Target, the copper chaperone CopZ from the Terrabacteria group: MESTIKIEGMTCKHCQMRVEKTLSSLDGVEKVTVDLEKGLAHVQSNTSLNETILKEKIDDAGYKVISIE

Starting antibody Fv: VH: EVQLVESGGGLVQPGGSLRLSCAASGYTYSEGSYNWVRQAPGKGLEWVGRIITSASYTQYSGKFKGRFTISADTSKNTAYLQMNSLRAEDTAVYYCARKEVGAPIGFDVWGQGTLVTVSS VL: DIQMTQSPSSLSASVGDRVTITCRSSQSSDDFFFPPPIEWYQQKPGKAPKLLIYKSSQLASGVPSRFSGSGSGTDFTLTISSLQPEDFATYYCFQIEDDSYTFGQGTKVEIK

In silico complex, binder last:
Amino acid sequence: MESTIKIEGMTCKHCQMRVEKTLSSLDGVEKVTVDLEKGLAHVQSNTSLNETILKEKIDDAGYKVISIE
Amino acid sequence: EVQLVESGGGLVQPGGSLRLSCAASGYTYSEGSYNWVRQAPGKGLEWVGRIITSASYTQYSGKFKGRFTISADTSKNTAYLQMNSLRAEDTAVYYCARKEVGAPIGFDVWGQGTLVTVSS
Amino acid sequence: DIQMTQSPSSLSASVGDRVTITCRSSQSSDDFFFPPPIEWYQQKPGKAPKLLIYKSSQLASGVPSRFSGSGSGTDFTLTISSLQPEDFATYYCFQIEDDSYTFGQGTKVEIK
Repeated sequence: MESTIKIEGMTCKHCQMRVEKTLSSLDGVEKVTVDLEKGLAHVQSNTSLNETILKEKIDDAGYKVISIE
Repeated sequence: EVQLVESGGGLVQPGGSLRLSCAASGYTYSEGSYNWVRQAPGKGLEWVGRIITSASYTQYSGKFKGRFTISADTSKNTAYLQMNSLRAEDTAVYYCARKEVGAPIGFDVWGQGTLVTVSS
Repeated sequence: DIQMTQSPSSLSASVGDRVTITCRSSQSSDDFFFPPPIEWYQQKPGKAPKLLIYKSSQLASGVPSRFSGSGSGTDFTLTISSLQPEDFATYYCFQIEDDSYTFGQGTKVEIK
């Protein structure tokens, strides 16, 4: 499964690394690739992502989920 | 407006059990988490754990190592803290706090707290 | 787990004084270069804590502009630009890192 997540507040490489770490900790996530210029994270997973947990984890990290596709 | 009310505190002997409740009302957002935070008399704040009710997802501070269980009844808009094998050091005021998902802010709603006393 | 160390443990100040409270994060052992943001909470005796600052520097709703937060790396500050009688309280910093949810030990502010 592949999801594209738009994330507000991710403005630097260290922000990218923190988002990658956060998303990689979610159950079922196999790969995370961040496009910093577009503010997008591409997530490959073996299960559906729980959007509420995802949003809460990204909020904890100090960023905001705008959309999940 | 969200209100949180804790209940179920009281006196219990060491080794005993107690269940605390956190009843929520008045908030229009259903997503978020119920957090338990405790404070021993004269001491600082200590996070216990949380539940994200819509996902039935729980996290715990490792300090409590399986003695405490957080659950929720979404039909009653209520979260619970089940405390087992209680010790004197668990004596504290237990607060319930809520964090809104989608708004990256901290614990902006707190209950009044309920006192748990663990004593012979 | 991270540890949050506040300084000072307590202070006394007069109405109108500028007060600064510091919080130092021990940071986790991972290689993350920027620490997670912190929050500041105010607690008056017998009351629940109240959120003052989130994301290190953002005022929570209804918080007077005399409160401000700043910091970077491992060092964070809460500043009260002109201390008021209602600011008598204990102040806690708070940080989330790698599912570690940690409050500082608190700073008690007493008004002379």

The site lay mainly on two helical stretches of CopZ. One carried His14, Arg18 and Lys21, and the other presented acidic Glu56, Asp59 and Asp60 alongside Ile53 and Lys57. At the start, CDR-L1 faced the first stretch, CDR-H2 and CDR-H3 faced the second, and CDR-L3 reached both. Numbering is sequential along each chain and follows no antibody scheme. All structures and binding effects here were computed, so they are plausible estimates rather than measurements. Each round was compared with the parent, the best design up to that point.

Round 1 combined heavy-chain I52L with light-chain D98S. The isoleucine had rested against target Glu56, and the aspartate had formed a salt bridge with target Lys21. By the score the variant was level with the parent, which was retained. Heavy-chain Leu52 spread over target Thr52, Ile53 and Glu56, while light-chain Ser98 made no lasting contact. The extra packing may have offset the lost bridge, or neither may have mattered much.

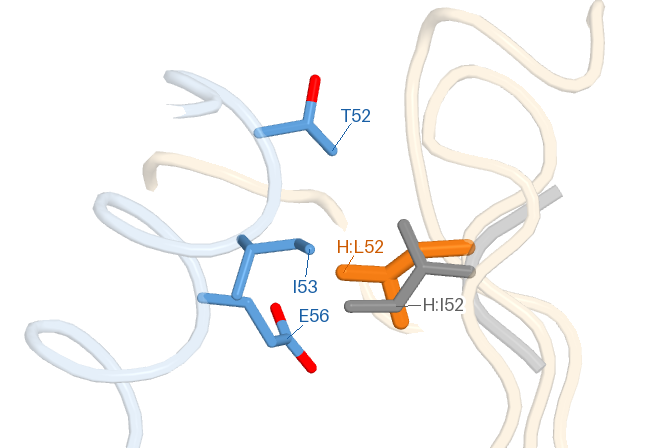
Heavy-chain I52L beside target Thr52, Ile53 and Glu56, with the old side chain gray, the new one orange and target residues blue. Dashes in these pictures mark polar contacts in a single prediction; the text counts only contacts that most of the models share.

Round 2 made one substitution, heavy-chain P104G, at a CDR-H3 proline with no stable contact to the target. It gave a predicted gain and was carried forward. The backbone of Gly104 now hydrogen-bonded to target Asp59, taking over from heavy-chain Gly102, and heavy-chain Lys99 gained a salt bridge to the same aspartate. Proline restricts the backbone and lacks an amide hydrogen, so glycine probably let the loop settle against this acid and offer it a donor.

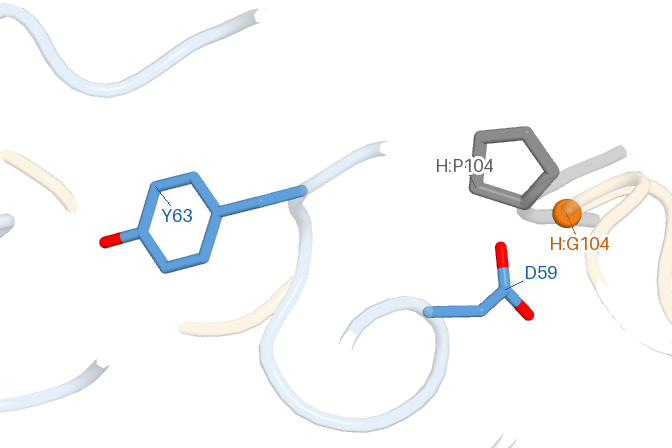
Heavy-chain P104G with target Asp59 and Tyr63.

Round 3 introduced light-chain P35Q/P36D/D99Q. Pro35 had grazed target Arg18, Pro36 had packed against it, and Asp99 had paired with target Lys57. The variant was inferior by the score and was dropped. Light-chain Asp36 made a salt bridge to target Arg18, but neither glutamine found a steady partner. Light-chain Phe34 also lost a backbone hydrogen bond to that arginine, and light-chain Asp98 lost its bridge to target Lys21. One new ion pair apparently did not repay these losses.

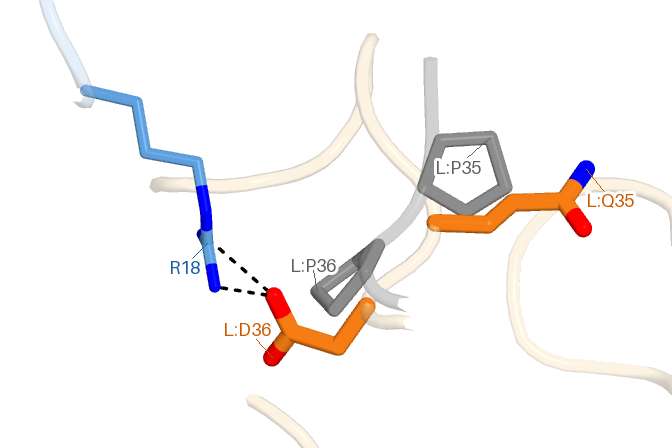
Light-chain P35Q/P36D with target Arg18.

Round 4 tested heavy-chain G102L, at a glycine whose backbone was by then hydrogen-bonded to target Glu56. A predicted loss left the parent in place. The leucine only brushed target Lys55, while heavy-chain Val101 left target Thr52 and heavy-chain Gly104 lost its bond to target Asp59. A bulky side chain here probably disturbed the close approach of the CDR-H3 backbone.

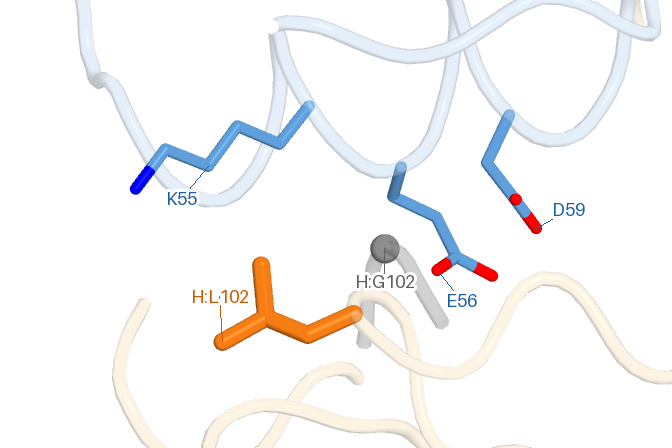
Heavy-chain G102L with target Lys55, Glu56 and Asp59.

Round 5 brought light-chain F32I/I96T. Phe32 had no regular partner, and Ile96 had lain against target Asp60. Superior by the score, this design became the parent. Light-chain Thr96 kept the packing and added a hydrogen bond to the aspartate's backbone, while light-chain Ile32 just reached target His14. Several CDR-L1 contacts with target Arg18 and Gly62 disappeared. A small hydroxyl-bearing side chain plausibly suited the polar surroundings better than isoleucine, although the two substitutions were not tested apart.

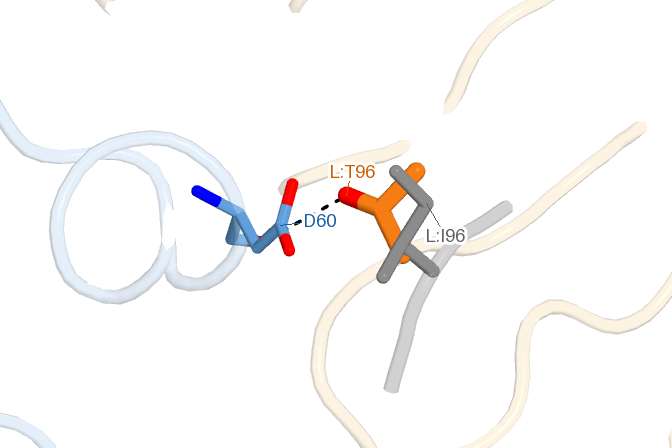
Light-chain I96T with target Asp60.

Round 6 tried light-chain D98L, at an aspartate that no longer held a steady contact in this parent. The prediction was essentially unchanged, and the substitution was not kept. Leu98 packed against target Lys21, but a nonpolar contact with a flexible, presumably exposed lysine seemed to add little.

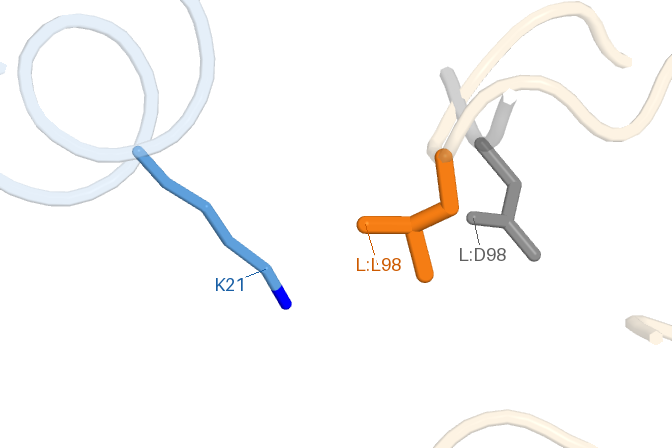
Light-chain D98L with target Lys21.

Round 7 used the same substitution within light-chain P36L/D98L. Neither old residue had consistently engaged the target in this parent. The result was a tie by the score, so the parent stayed. Light-chain Leu98 again met target Lys21, light-chain Leu36 skimmed target Arg18, and light-chain Pro37 regained contact with target Gly62. More hydrophobic surface beside these basic residues apparently offered no advantage.

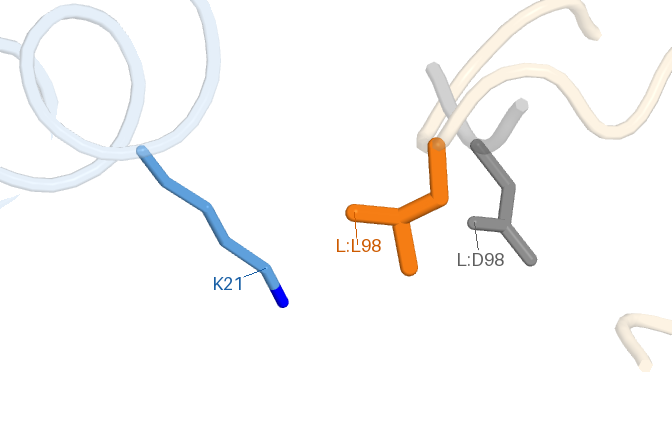
Light-chain D98L in the double variant, with target Lys21.

Round 8 joined heavy-chain S33H/G102Q to light-chain D30N. The old contacts were all faint: the serine with target Glu56, the glycine with target Glu56, Asp59 and Lys64, and the aspartate with target His14. The predicted loss was large, and the variant was discarded. The new histidine, glutamine and asparagine packed against target Glu56, Lys55 and His14, respectively. However, heavy-chain Glu31 and Val101 lost their hold on target Thr52, and heavy-chain Tyr57 stopped packing against target Lys57. Replacing heavy-chain Gly102 was a likely contributor, since leucine there had broken the same Val101 contact.

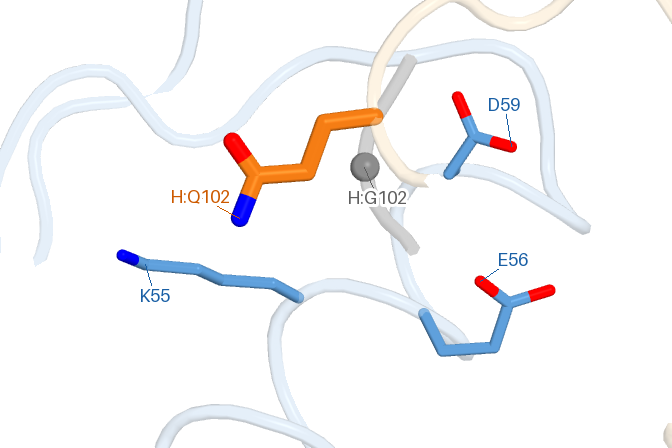
Heavy-chain G102Q with target Lys55, Glu56 and Asp59.

Round 9 paired heavy-chain Y57S with light-chain D30T/F34L. The tyrosine had covered target Ile53 and Lys57 and hydrogen-bonded to the lysine. The aspartate had grazed target His14, and the phenylalanine had sat against target Thr11 and Cys15. This design was far inferior by the score and was set aside. Heavy-chain Ser57 kept only the contact with target Ile53, light-chain Thr30 had no steady partner, and light-chain Leu34 lay against target His14, Cys15 and Arg18. Heavy-chain Lys99 also lost its bridge to target Asp59. Serine's inability to span two helix residues as tyrosine had may explain part of the loss.

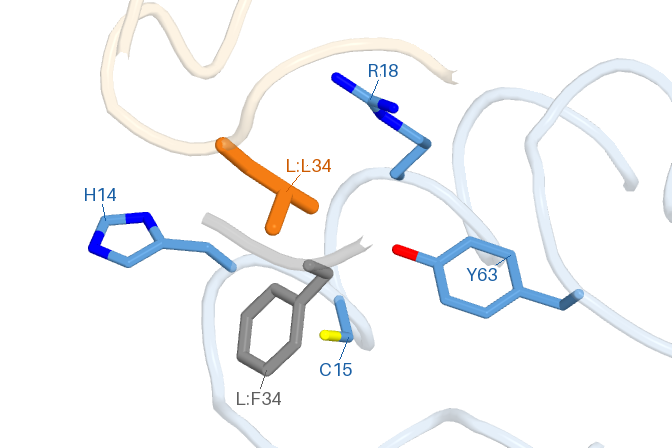
Light-chain F34L with target His14, Cys15, Arg18 and Tyr63, the old binder superimposed on the new pose.

Round 10 combined heavy-chain Y57D/G104L with light-chain P37I. The tyrosine had held target Ile53 and Lys57, the glycine backbone had bonded to target Asp59, and the proline had rested on target Ala61. A large predicted loss ruled the variant out. The model could not place the antibody reliably, so no new contacts were available to explain it. Removing an aromatic contact while crowding CDR-H3 was one possible cause.

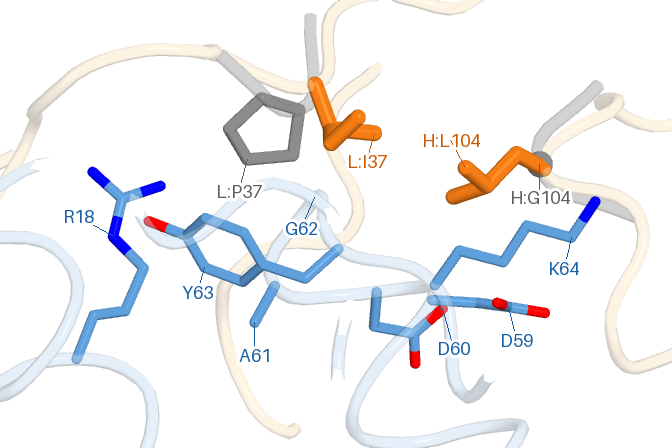
Light-chain P37I and heavy-chain G104L with target Arg18 and the stretch from Asp59 to Lys64.

Round 11 made heavy-chain S54A and light-chain F34L/D99G. The serine had lightly touched target Thr52, the phenylalanine had packed against target Thr11 and Cys15, and the aspartate had bridged to target Lys57. By the score it was inferior, and the parent stood. Light-chain Leu34 met target Arg18 through packing and a backbone hydrogen bond, while light-chain Glu97 lost its salt bridge to that arginine. Light-chain Gly99 scarcely reached target Asp60, and target Lys57 lost both its acidic partner and its packing with heavy-chain Tyr57. The missing ion pairs may have been responsible, as in round 3.

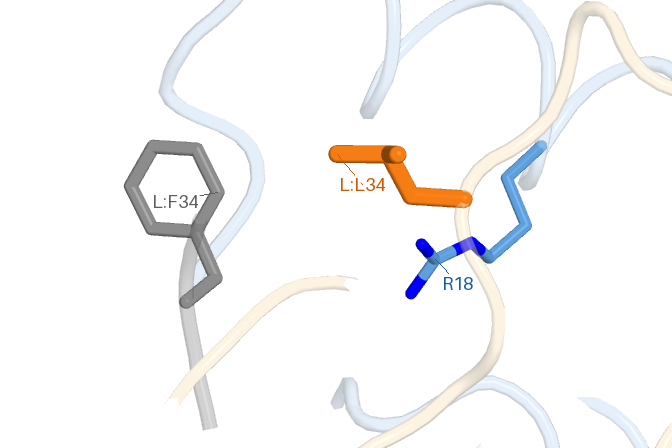
Light-chain F34L with target Arg18, the old binder superimposed on the new pose.

Round 12 introduced heavy-chain S33T/G106R with light-chain D31P. The serine had made marginal contact with target Glu56 and the aspartate with target Arg18, while the glycine had no steady partner. The outcome was a predicted gain, and all three substitutions entered the parent. Heavy-chain Arg106 formed salt bridges with target Asp59 and Asp60 and bonded to the backbone of the former, although heavy-chain Lys99 gave up its own bridge to the latter. Heavy-chain Thr33 hydrogen-bonded to target Glu56. Light-chain Pro31 grazed target His14, and the backbone of light-chain Phe34 and Pro35 bonded to target Arg18. A long cation reaching two adjacent acids was an attractive explanation, but its share was not isolated.

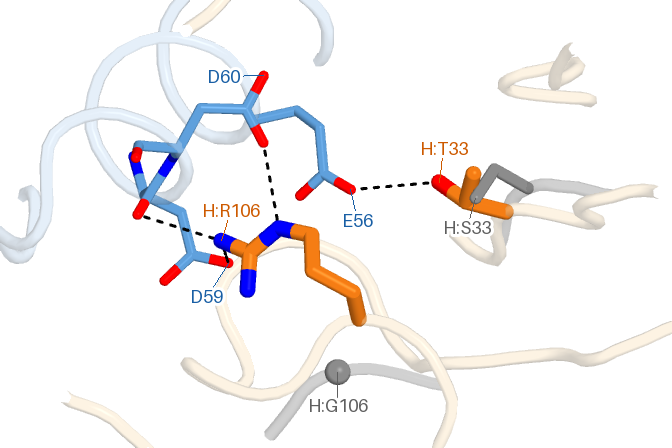
Heavy-chain S33T/G106R with target Glu56, Asp59 and Asp60.

Round 13 tested light-chain P35D/Y101F. The proline backbone had bonded to target Arg18, and the tyrosine had both packed against and hydrogen-bonded to target Asp60. The pair proved superior by the score and was adopted. Light-chain Asp35 made only glancing contact with target Cys12, His14 and Arg18, as did light-chain Phe101 with target Asp60. Light-chain Ile32 gained packing against target Lys21, which could reflect a resettling of CDR-L1, but the contacts did not clearly explain the gain.

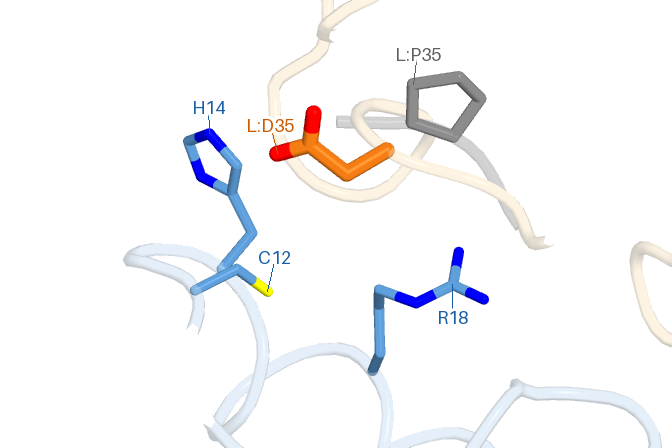
Light-chain P35D with target Cys12, His14 and Arg18.

Round 14 combined heavy-chain S54A with light-chain P36L, at residues that had only brushed target Thr52 and Arg18, respectively. Neither gain nor loss was predicted, and the parent was kept. Both new side chains remained just as peripheral. Added backbone bonds elsewhere, from heavy-chain Ala103 to target Asp59 and from light-chain Ile32 to target Arg18, apparently counted for little.

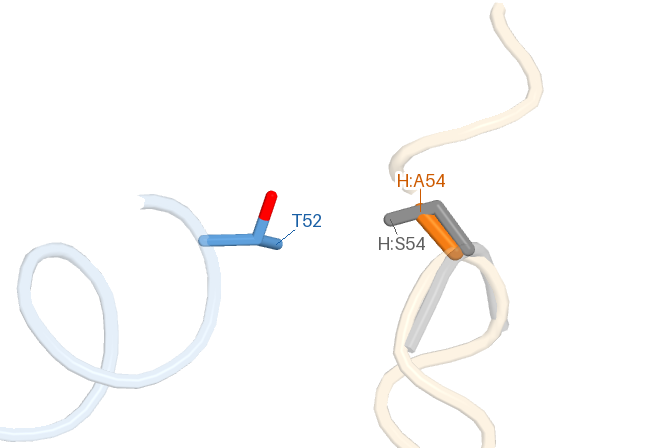
Heavy-chain S54A with target Thr52.

Round 15 joined heavy-chain A55K to light-chain F33L/F34L. The alanine had sat against target Ile53, while light-chain Phe33 had skimmed target Lys21 and light-chain Phe34 had packed against target His14. A large predicted loss followed, and none was kept. Heavy-chain Lys55 lay on target Thr52 instead, light-chain Leu33 had no lasting contact, and light-chain Leu34 offered only a backbone bond to target Arg18. Heavy-chain Thr33 lost its bond to target Glu56, and heavy-chain Arg50 bridged to that glutamate but came near the like charge of target Lys57. Lost packing and charge repulsion could both have contributed.

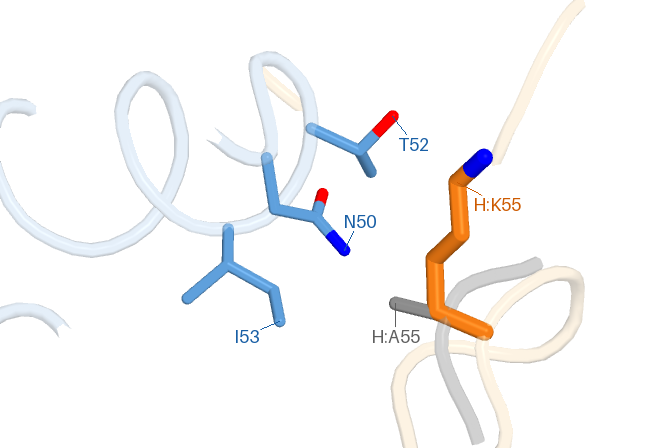
Heavy-chain A55K with target Asn50, Thr52 and Ile53.

Round 16 made light-chain T96D, at the threonine that had hydrogen-bonded to the backbone of target Asp60. The variant was far inferior by the score and was rejected. The bond was gone, and the new carboxylate sat close to that of the target aspartate. Repulsion was the likely reason, since neutral isoleucine and threonine had both been accommodated there.

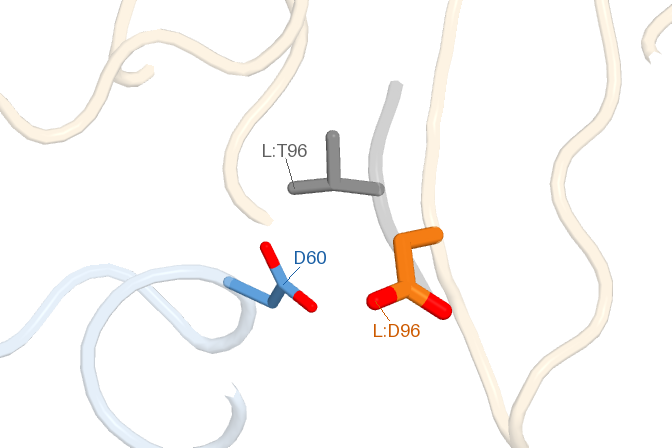
Light-chain T96D with target Asp60.

The best design overall came from round 13 and carried heavy-chain S33T/P104G/G106R and light-chain D31P/F32I/P35D/I96T/Y101F. It was far superior to the start by the score, and its interface was predicted with confidence.

Final design: VH: EVQLVESGGGLVQPGGSLRLSCAASGYTYSEGTYNWVRQAPGKGLEWVGRIITSASYTQYSGKFKGRFTISADTSKNTAYLQMNSLRAEDTAVYYCARKEVGAGIRFDVWGQGTLVTVSS VL: DIQMTQSPSSLSASVGDRVTITCRSSQSSDPIFFDPPIEWYQQKPGKAPKLLIYKSSQLASGVPSRFSGSGSGTDFTLTISSLQPEDFATYYCFQTEDDSFTFGQGTKVEIK

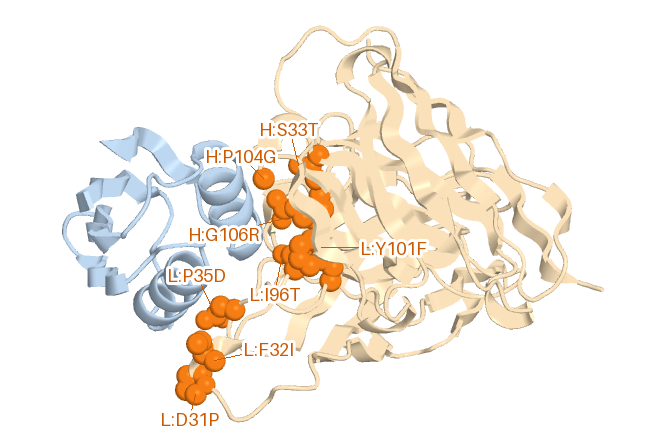
The whole final complex, with the target pale blue, the binder pale orange and the side chains that differ from the start as orange spheres.

Taken together, the predictions favored a binder that met target Glu56, Asp59 and Asp60 with cations and hydrogen-bond donors. Heavy-chain Arg50, Lys99 and Arg106 supplied the charge, heavy-chain Thr33 and light-chain Thr96 supplied small polar side chains, and glycines at heavy-chain 102 and 104 let the backbone itself bond to the helix. The preferred designs also kept heavy-chain Tyr57 across target Ile53 and Lys57, with small heavy-chain Ala55 beside it. On the other helix, light-chain Pro31, Ile32 and Phe34 packed against target His14, Met17 and Lys21, and light-chain Glu97 paired with target Arg18. Light-chain 98 tolerated aspartate, serine or leucine.

The clearest things to avoid, each isolated by a single substitution, were an acid at light-chain 96, a bulky residue at heavy-chain 102 and proline at heavy-chain 104. The predictions also disfavored every variant that replaced heavy-chain Tyr57, light-chain Phe34 or light-chain Asp99, although those substitutions always came with others.